User: A lone tryptophan stands out in the binding site on probable weak neurotoxin 3FTx-Lio1, from Erythrolamprus poecilogyrus.

The target sequence is: LNCRKCDETVCQLYWTCTEAETLCYILKNKTDTMGLQAIQGCAETCPVPEPDQEVKCCKTDYCNSYF

The starting antibody Fv is: VH: EVQLVESGGGLVQPGGSLRLSCAASGFTFSKFYMNWVRQAPGKGLEWVGEIKVKEHSYTTHYAESVKGRFTISRDDSKNSLYLQMNSLKTEDTAVYYCARNPEMFPRPGGEDTGTDPWGQGTTVTVSS VL: DIVMTQTPLSLSVTPGQPASISCKSSQSLEVDSGAIFLNWVLQKPGQSPQRLIYEGSIRFSGVPDRFSGSGSGTDFTLKISRVEAEDVGVYYCMQSLEDPTFGQGTKLEIK

Modelled complex:
Amino acid sequence: LNCRKCDETVCQLYWTCTEAETLCYILKNKTDTMGLQAIQGCAETCPVPEPDQEVKCCKTDYCNSYF
Amino acid sequence: EVQLVESGGGLVQPGGSLRLSCAASGFTFSKFYMNWVRQAPGKGLEWVGEIKVKEHSYTTHYAESVKGRFTISRDDSKNSLYLQMNSLKTEDTAVYYCARNPEMFPRPGGEDTGTDPWGQGTTVTVSS
Amino acid sequence: DIVMTQTPLSLSVTPGQPASISCKSSQSLEVDSGAIFLNWVLQKPGQSPQRLIYEGSIRFSGVPDRFSGSGSGTDFTLKISRVEAEDVGVYYCMQSLEDPTFGQGTKLEIK
Repeated sequence: LNCRKCDETVCQLYWTCTEAETLCYILKNKTDTMGLQAIQGCAETCPVPEPDQEVKCCKTDYCNSYF
Repeated sequence: EVQLVESGGGLVQPGGSLRLSCAASGFTFSKFYMNWVRQAPGKGLEWVGEIKVKEHSYTTHYAESVKGRFTISRDDSKNSLYLQMNSLKTEDTAVYYCARNPEMFPRPGGEDTGTDPWGQGTTVTVSS
Repeated sequence: DIVMTQTPLSLSVTPGQPASISCKSSQSLEVDSGAIFLNWVLQKPGQSPQRLIYEGSIRFSGVPDRFSGSGSGTDFTLKISRVEAEDVGVYYCMQSLEDPTFGQGTKLEIK
């Protein structure tokens, strides 16, 4: 599985997940309407968002590029 | 400021060996896949190979034209990328650049926002 | 390998006039999520390559807004709205969906 990986400072469009990581995710604050500060990556389980956050999880290559 | 500086180029005979280095600064080198790209005299750009990061056990992959002859390595503690070139051929004559993986983009407001660092290149000449 | 085909291979432009460069890929560079793995690279005379555009249309910092990228699927275009003398060089399209491959380049000259 390949996902977009973004932390607070750097985005990597192409990131190979480990075998245990079966999901891509994108997590953002609800106030970040364009997703410019979204956190994205691979996961074993879908991250649980805080009340002020939104999350999308998906299972196909690069599916987390956009909300 | 973000910099990549290649070194180690020179004149070598066919069948010889040469090791190139790339010194990185101004960004978190260990987070980035790194590439070698070359340009033969008067020709276009050709990707040579890529090395991944520690999370992927530093796996490498190569263009068919160099597979089995070239080896990419890195030392994250020294912010350095290397290209070991063996069994050199005249067609390996080129300027060699190091660059970050092209799928890796700066985040707006981040550490190296909006930059695309390439080194200045180092020249390898394979000639009798 | 994904083959990248550029047209034209050479372009001579009067300063202040627009320029347009086409790039076609042998397979789609747009995946189901809408992500686009197409880049535009400029190499000015005597300089290292530099990317101008990633994701088909997004400019790197410091790239003037007279440069614009567009397209989807297999067909992509770089436009320069008003060519300046500093824009001379060779322009490459590059795919990054797989092991990167480059177009043959388009040499831009001022006449």

How should I read the comparisons?

Reply: All structures and binding outcomes here are computed by a model, not measured. Each design is made from the best so far, the baseline, and compared with it. Numbering runs sequentially along each chain.

User: What does heavy-chain K31F do?

Reply: Predicted binding stays about the same, so the mutation is not kept. The CDR-H1 lysine forms a salt bridge with target D7, and its backbone hydrogen-bonds to target Q12. Phenylalanine cannot pair charges, but its placement is too uncertain to describe.

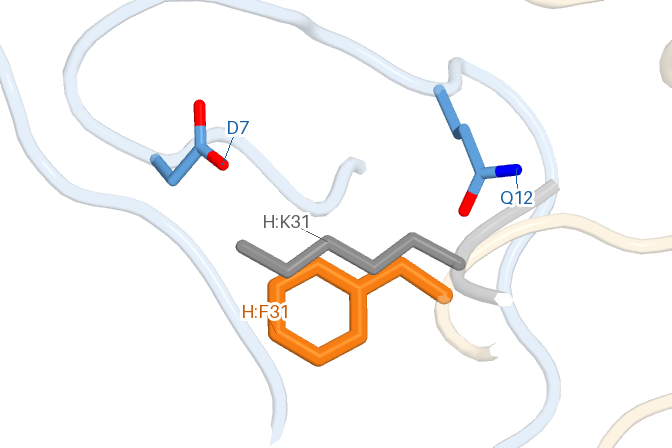
Heavy-chain K31F near target D7 and Q12, with the old side chain gray, the new one orange and target residues blue. Here and below, any dashes link polar atoms that lie close in one sampled model; the discussion ignores those that don't recur across predictions.

User: And heavy-chain R107Y?

Reply: By the model, this design is about as likely to bind, and the baseline stays. The CDR-H3 arginine hydrogen-bonds to the target backbone at D7, L36 and A38, and lies along target E8 through C11. Tyrosine has no reliable pose, so the tie is unexplained.

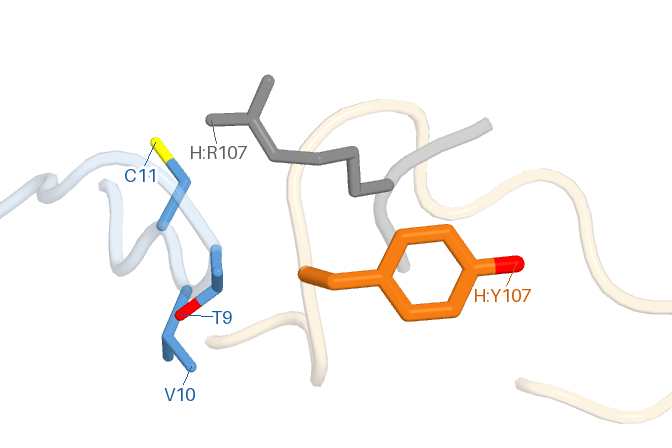
Heavy-chain R107Y by target T9, V10 and C11, with the old binder laid onto the new pose.

User: What about light-chain E55M?

Reply: It leaves predicted binding roughly unchanged and is not adopted. The CDR-L2 glutamate pairs with target R4, touches L13 and hydrogen-bonds to Y66. Methionine lacks the charge, and the model does not settle where it sits.

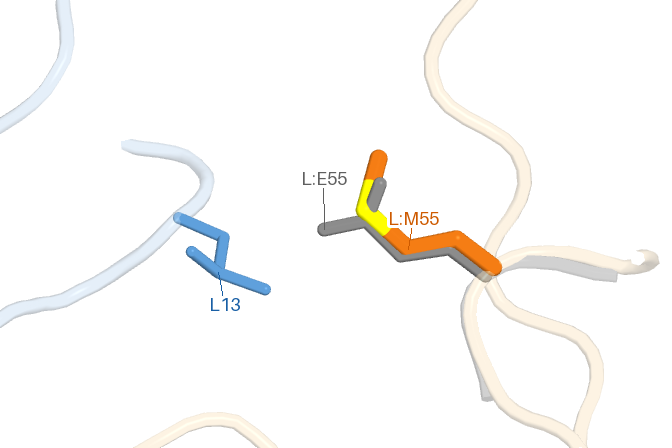
Light-chain E55M beside target L13, with the old binder superimposed on the new pose.

User: How does heavy-chain F105L + heavy-chain E111Y + light-chain S33N fare?

Reply: It is predicted to bind much like the baseline, which stays. Heavy-chain L105 keeps the backbone hydrogen bond with target C11 but loses the ring's packing against C11 and L13. Heavy-chain Y111 gives up contact with target T9. Light-chain N33 trades a hydrogen bond to the target Y62 backbone for bonds to T60 and the D61 backbone. Gains and losses may cancel.

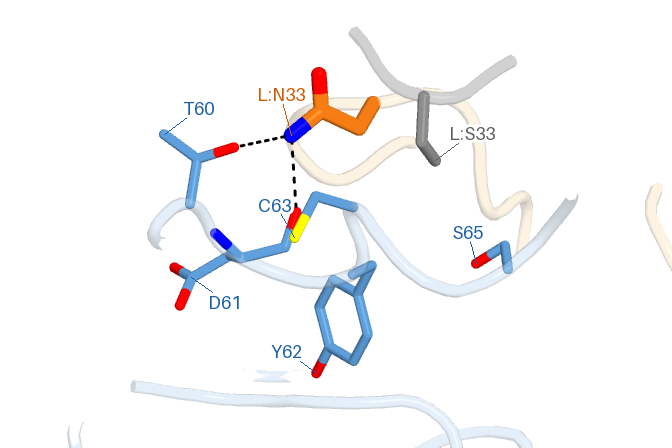
Light-chain S33N among target T60, D61, Y62, C63 and S65.

User: What happens with heavy-chain V53I?

Reply: The model sees no real change in binding, so valine stays. Both side chains rest against the tryptophan, target W15, suggesting that an extra carbon adds little at this CDR-H2 position.

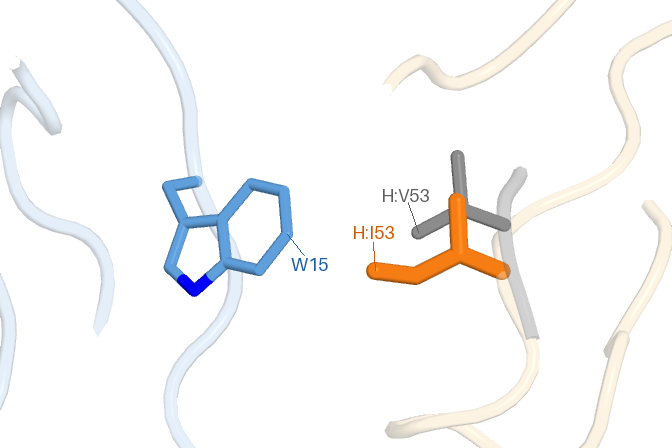
Heavy-chain V53I next to target W15.

User: And heavy-chain F105I + light-chain E55H?

Reply: The pair is predicted to diminish binding and is dropped. It removes the aromatic ring lying against target C11 and L13 and the carboxylate paired with target R4. Either loss could matter, but neither is isolated, and neither new residue is placed reliably.

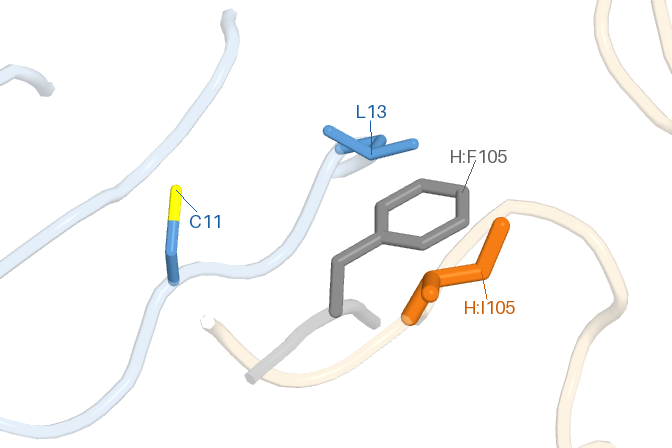
Heavy-chain F105I by target C11 and L13.

User: What about heavy-chain H56L + light-chain G34V?

Reply: Expected binding is about level, and neither mutation is kept. Heavy-chain L56 still touches target T16 but loses histidine's hydrogen bond to that residue's backbone and its contact with W15. In CDR-L1, light-chain V34 rests on target Y66, which glycine only grazes, perhaps offsetting the loss.

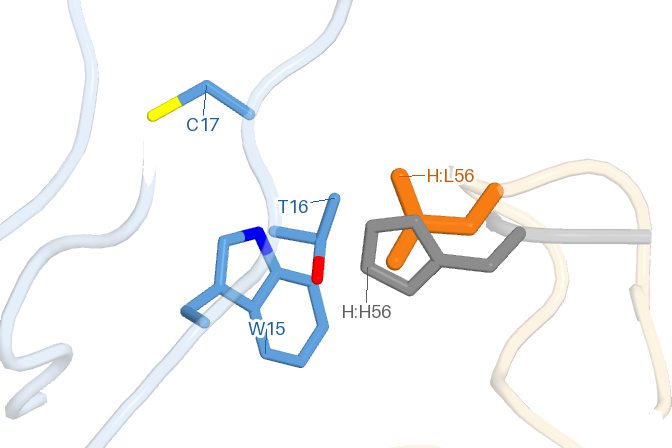
Heavy-chain H56L near target W15, T16 and C17.

User: What comes of heavy-chain H56N + E103Q + G110S?

Reply: This design is predicted to bind more tightly and becomes the baseline. Heavy-chain N56 keeps the hydrogen bond to the target T16 backbone, though not histidine's packing. Heavy-chain Q103 retains its backbone bond with target L13 and its contact with Y14, while losing packing on L13. Heavy-chain S110 meets target T9, which glycine hardly reaches. Shedding a charge beside largely nonpolar residues may help, as may the added contact, but no single mutation can take the credit.

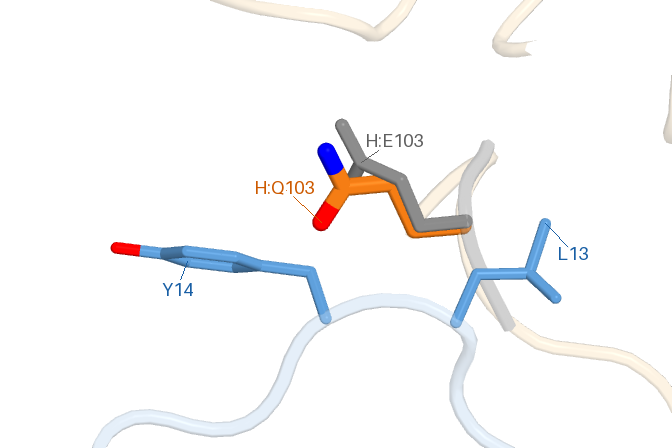
Heavy-chain E103Q beside target L13 and Y14.

User: How about light-chain G34Y?

Reply: By the model, it is less likely to bind, so glycine stays. Tyrosine lies against target S65 and Y66, while light-chain E55 loses its hydrogen bond to target Y66. Since valine is tolerated here in a paired design, the larger ring may be crowding this edge.

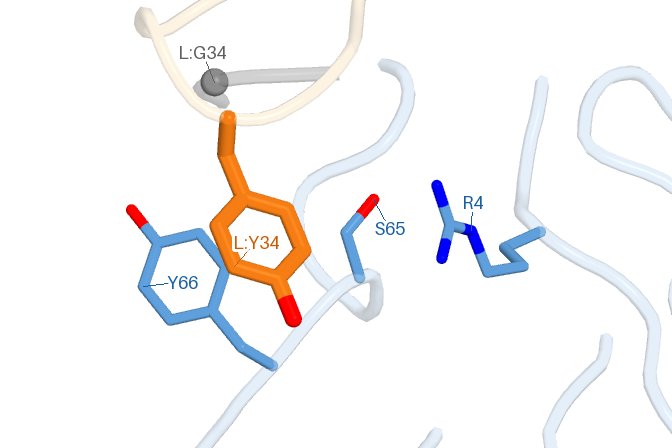
Light-chain G34Y with target R4, S65 and Y66.

User: What does heavy-chain Q103F do?

Reply: It makes little difference to predicted binding, and glutamine remains. The backbone bond with target L13 persists, and the ring covers both L13 and Y14. Elsewhere, contacts with target W15, T16 and Y66 are lost as others form. Glutamate, glutamine and phenylalanine all make that backbone bond, which may explain the tolerance.

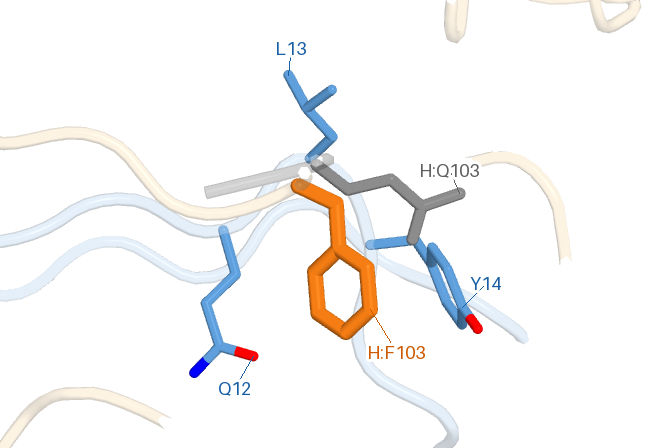
Heavy-chain Q103F alongside target Q12, L13 and Y14.

User: And heavy-chain F32M?

Reply: Modelled binding holds steady, and so does the baseline. Methionine preserves the contact with target V10 and adds one with Q12, while heavy-chain K31 loses its salt bridge to target D7. A flexible hydrophobic side chain seems able to stand in for the ring.

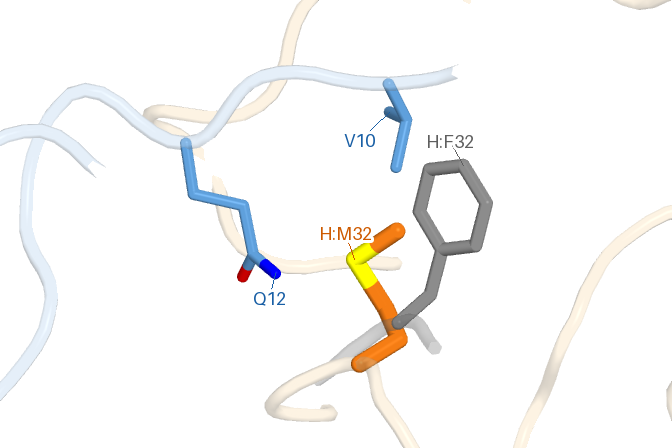
Heavy-chain F32M near target V10 and Q12.

User: What about light-chain F60Y?

Reply: It is predicted to boost binding and joins the baseline. Neither ring makes a lasting target contact from this CDR-L2 position. Elsewhere, heavy-chain F32 and N101 gain contacts with target Q12, and heavy-chain K52 shifts its hydrogen bond from target T16 to Y14. Similar contacts appear with heavy-chain F32M without benefit, so they do not clearly explain the gain.

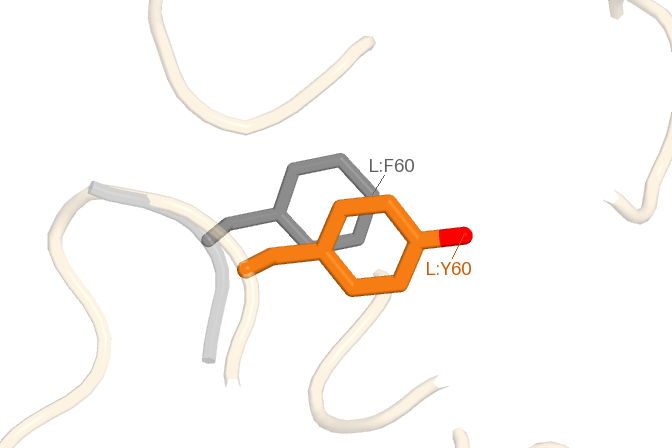
Light-chain F60Y, with no target residue close enough to draw.

User: How does light-chain E55I fare?

Reply: This design is predicted to bind far more weakly, and glutamate stays. Isoleucine still touches target L13 but loses the salt bridge to R4 and the hydrogen bond to Y66. Those polar links probably matter in this baseline. Methionine's tie in the starting design, with its uncertain pose, cautions against calling them indispensable.

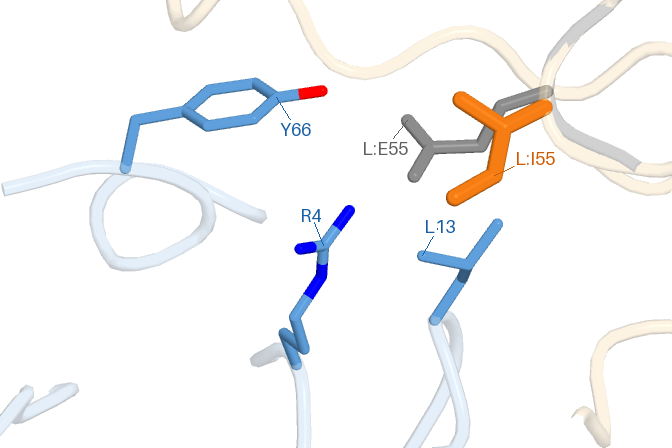
Light-chain E55I amid target R4, L13 and Y66.

User: And heavy-chain K31H + P106L?

Reply: The model rates it slightly more likely to bind, making it the baseline. Heavy-chain H31 keeps its backbone hydrogen bond to target Q12 but gives up the salt bridge with D7. Heavy-chain L106, like proline, only brushes target T9 and V10. The contacts do not account for the small gain.

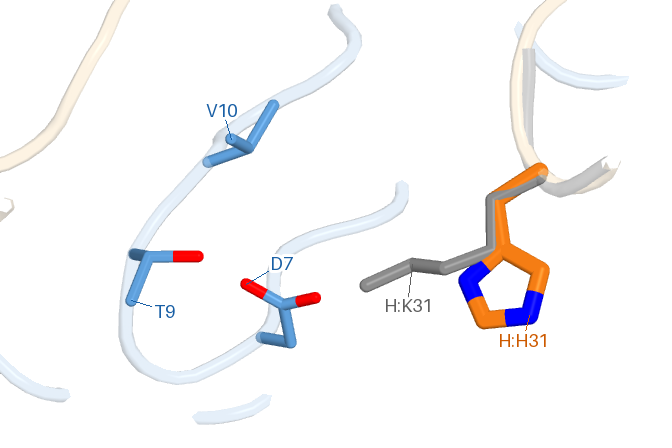
Heavy-chain K31H near target D7, T9 and V10.

User: What does light-chain A35V do?

Reply: Predicted binding is essentially unchanged, so alanine stays. Valine reaches target Y66, where alanine only skims S65 and Y66. A little more nonpolar contact here apparently adds little.

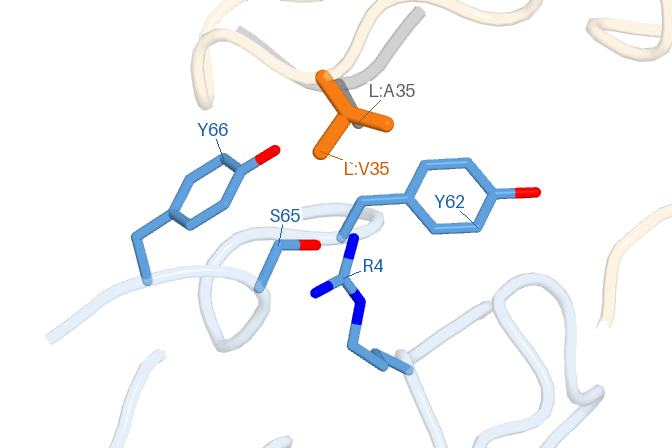
Light-chain A35V with target R4, Y62, S65 and Y66.

User: Which design is best overall?

Reply: It carries heavy-chain K31H + H56N + E103Q + P106L + G110S and light-chain F60Y. It is predicted to bind far more tightly than the start, with moderate confidence in the modelled interface.

Its sequence is: VH: EVQLVESGGGLVQPGGSLRLSCAASGFTFSHFYMNWVRQAPGKGLEWVGEIKVKENSYTTHYAESVKGRFTISRDDSKNSLYLQMNSLKTEDTAVYYCARNPQMFLRPGSEDTGTDPWGQGTTVTVSS VL: DIVMTQTPLSLSVTPGQPASISCKSSQSLEVDSGAIFLNWVLQKPGQSPQRLIYEGSIRYSGVPDRFSGSGSGTDFTLKISRVEAEDVGVYYCMQSLEDPTFGQGTKLEIK

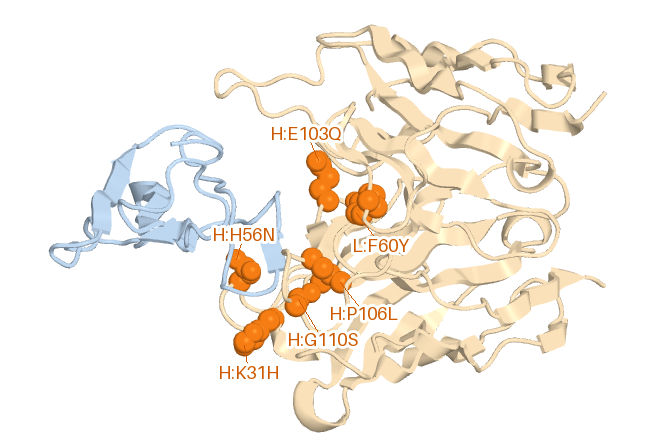
The whole final complex, with the target pale blue, the binder pale orange and side chains that differ from the start as orange spheres.

User: What does this target want from a binder?

Reply: The predictions favor a CDR-H3 that pairs backbone to backbone with the target: heavy-chain positions 103, 105 and 107 meet target L13, C11 and T9, respectively. The best design has an uncharged side chain at 103, an aromatic ring at 105 and an arginine at 107 that bonds to the target backbone, although tyrosine there ties in the starting design.

Around that core, the model favors hydrophobic side chains at heavy-chain 32 and 53 for target V10 and W15, with heavy-chain Y33 against target Y14 and W15. Small polar residues at heavy-chain 56 and 110 are favored as a set with heavy-chain Q103. Light-chain V31, S33 and F37 hold target Y62, and light-chain 55 is best left as a glutamate facing target R4 and Y66. Tyrosine is preferred at light-chain 60, though it makes no steady contact.

The salt bridge to target D7 appears dispensable, and added packing alone does not reliably improve predicted binding. The predictions argue against a bulky ring at light-chain 34, against heavy-chain F105I + light-chain E55H, and most strongly against isoleucine at light-chain 55.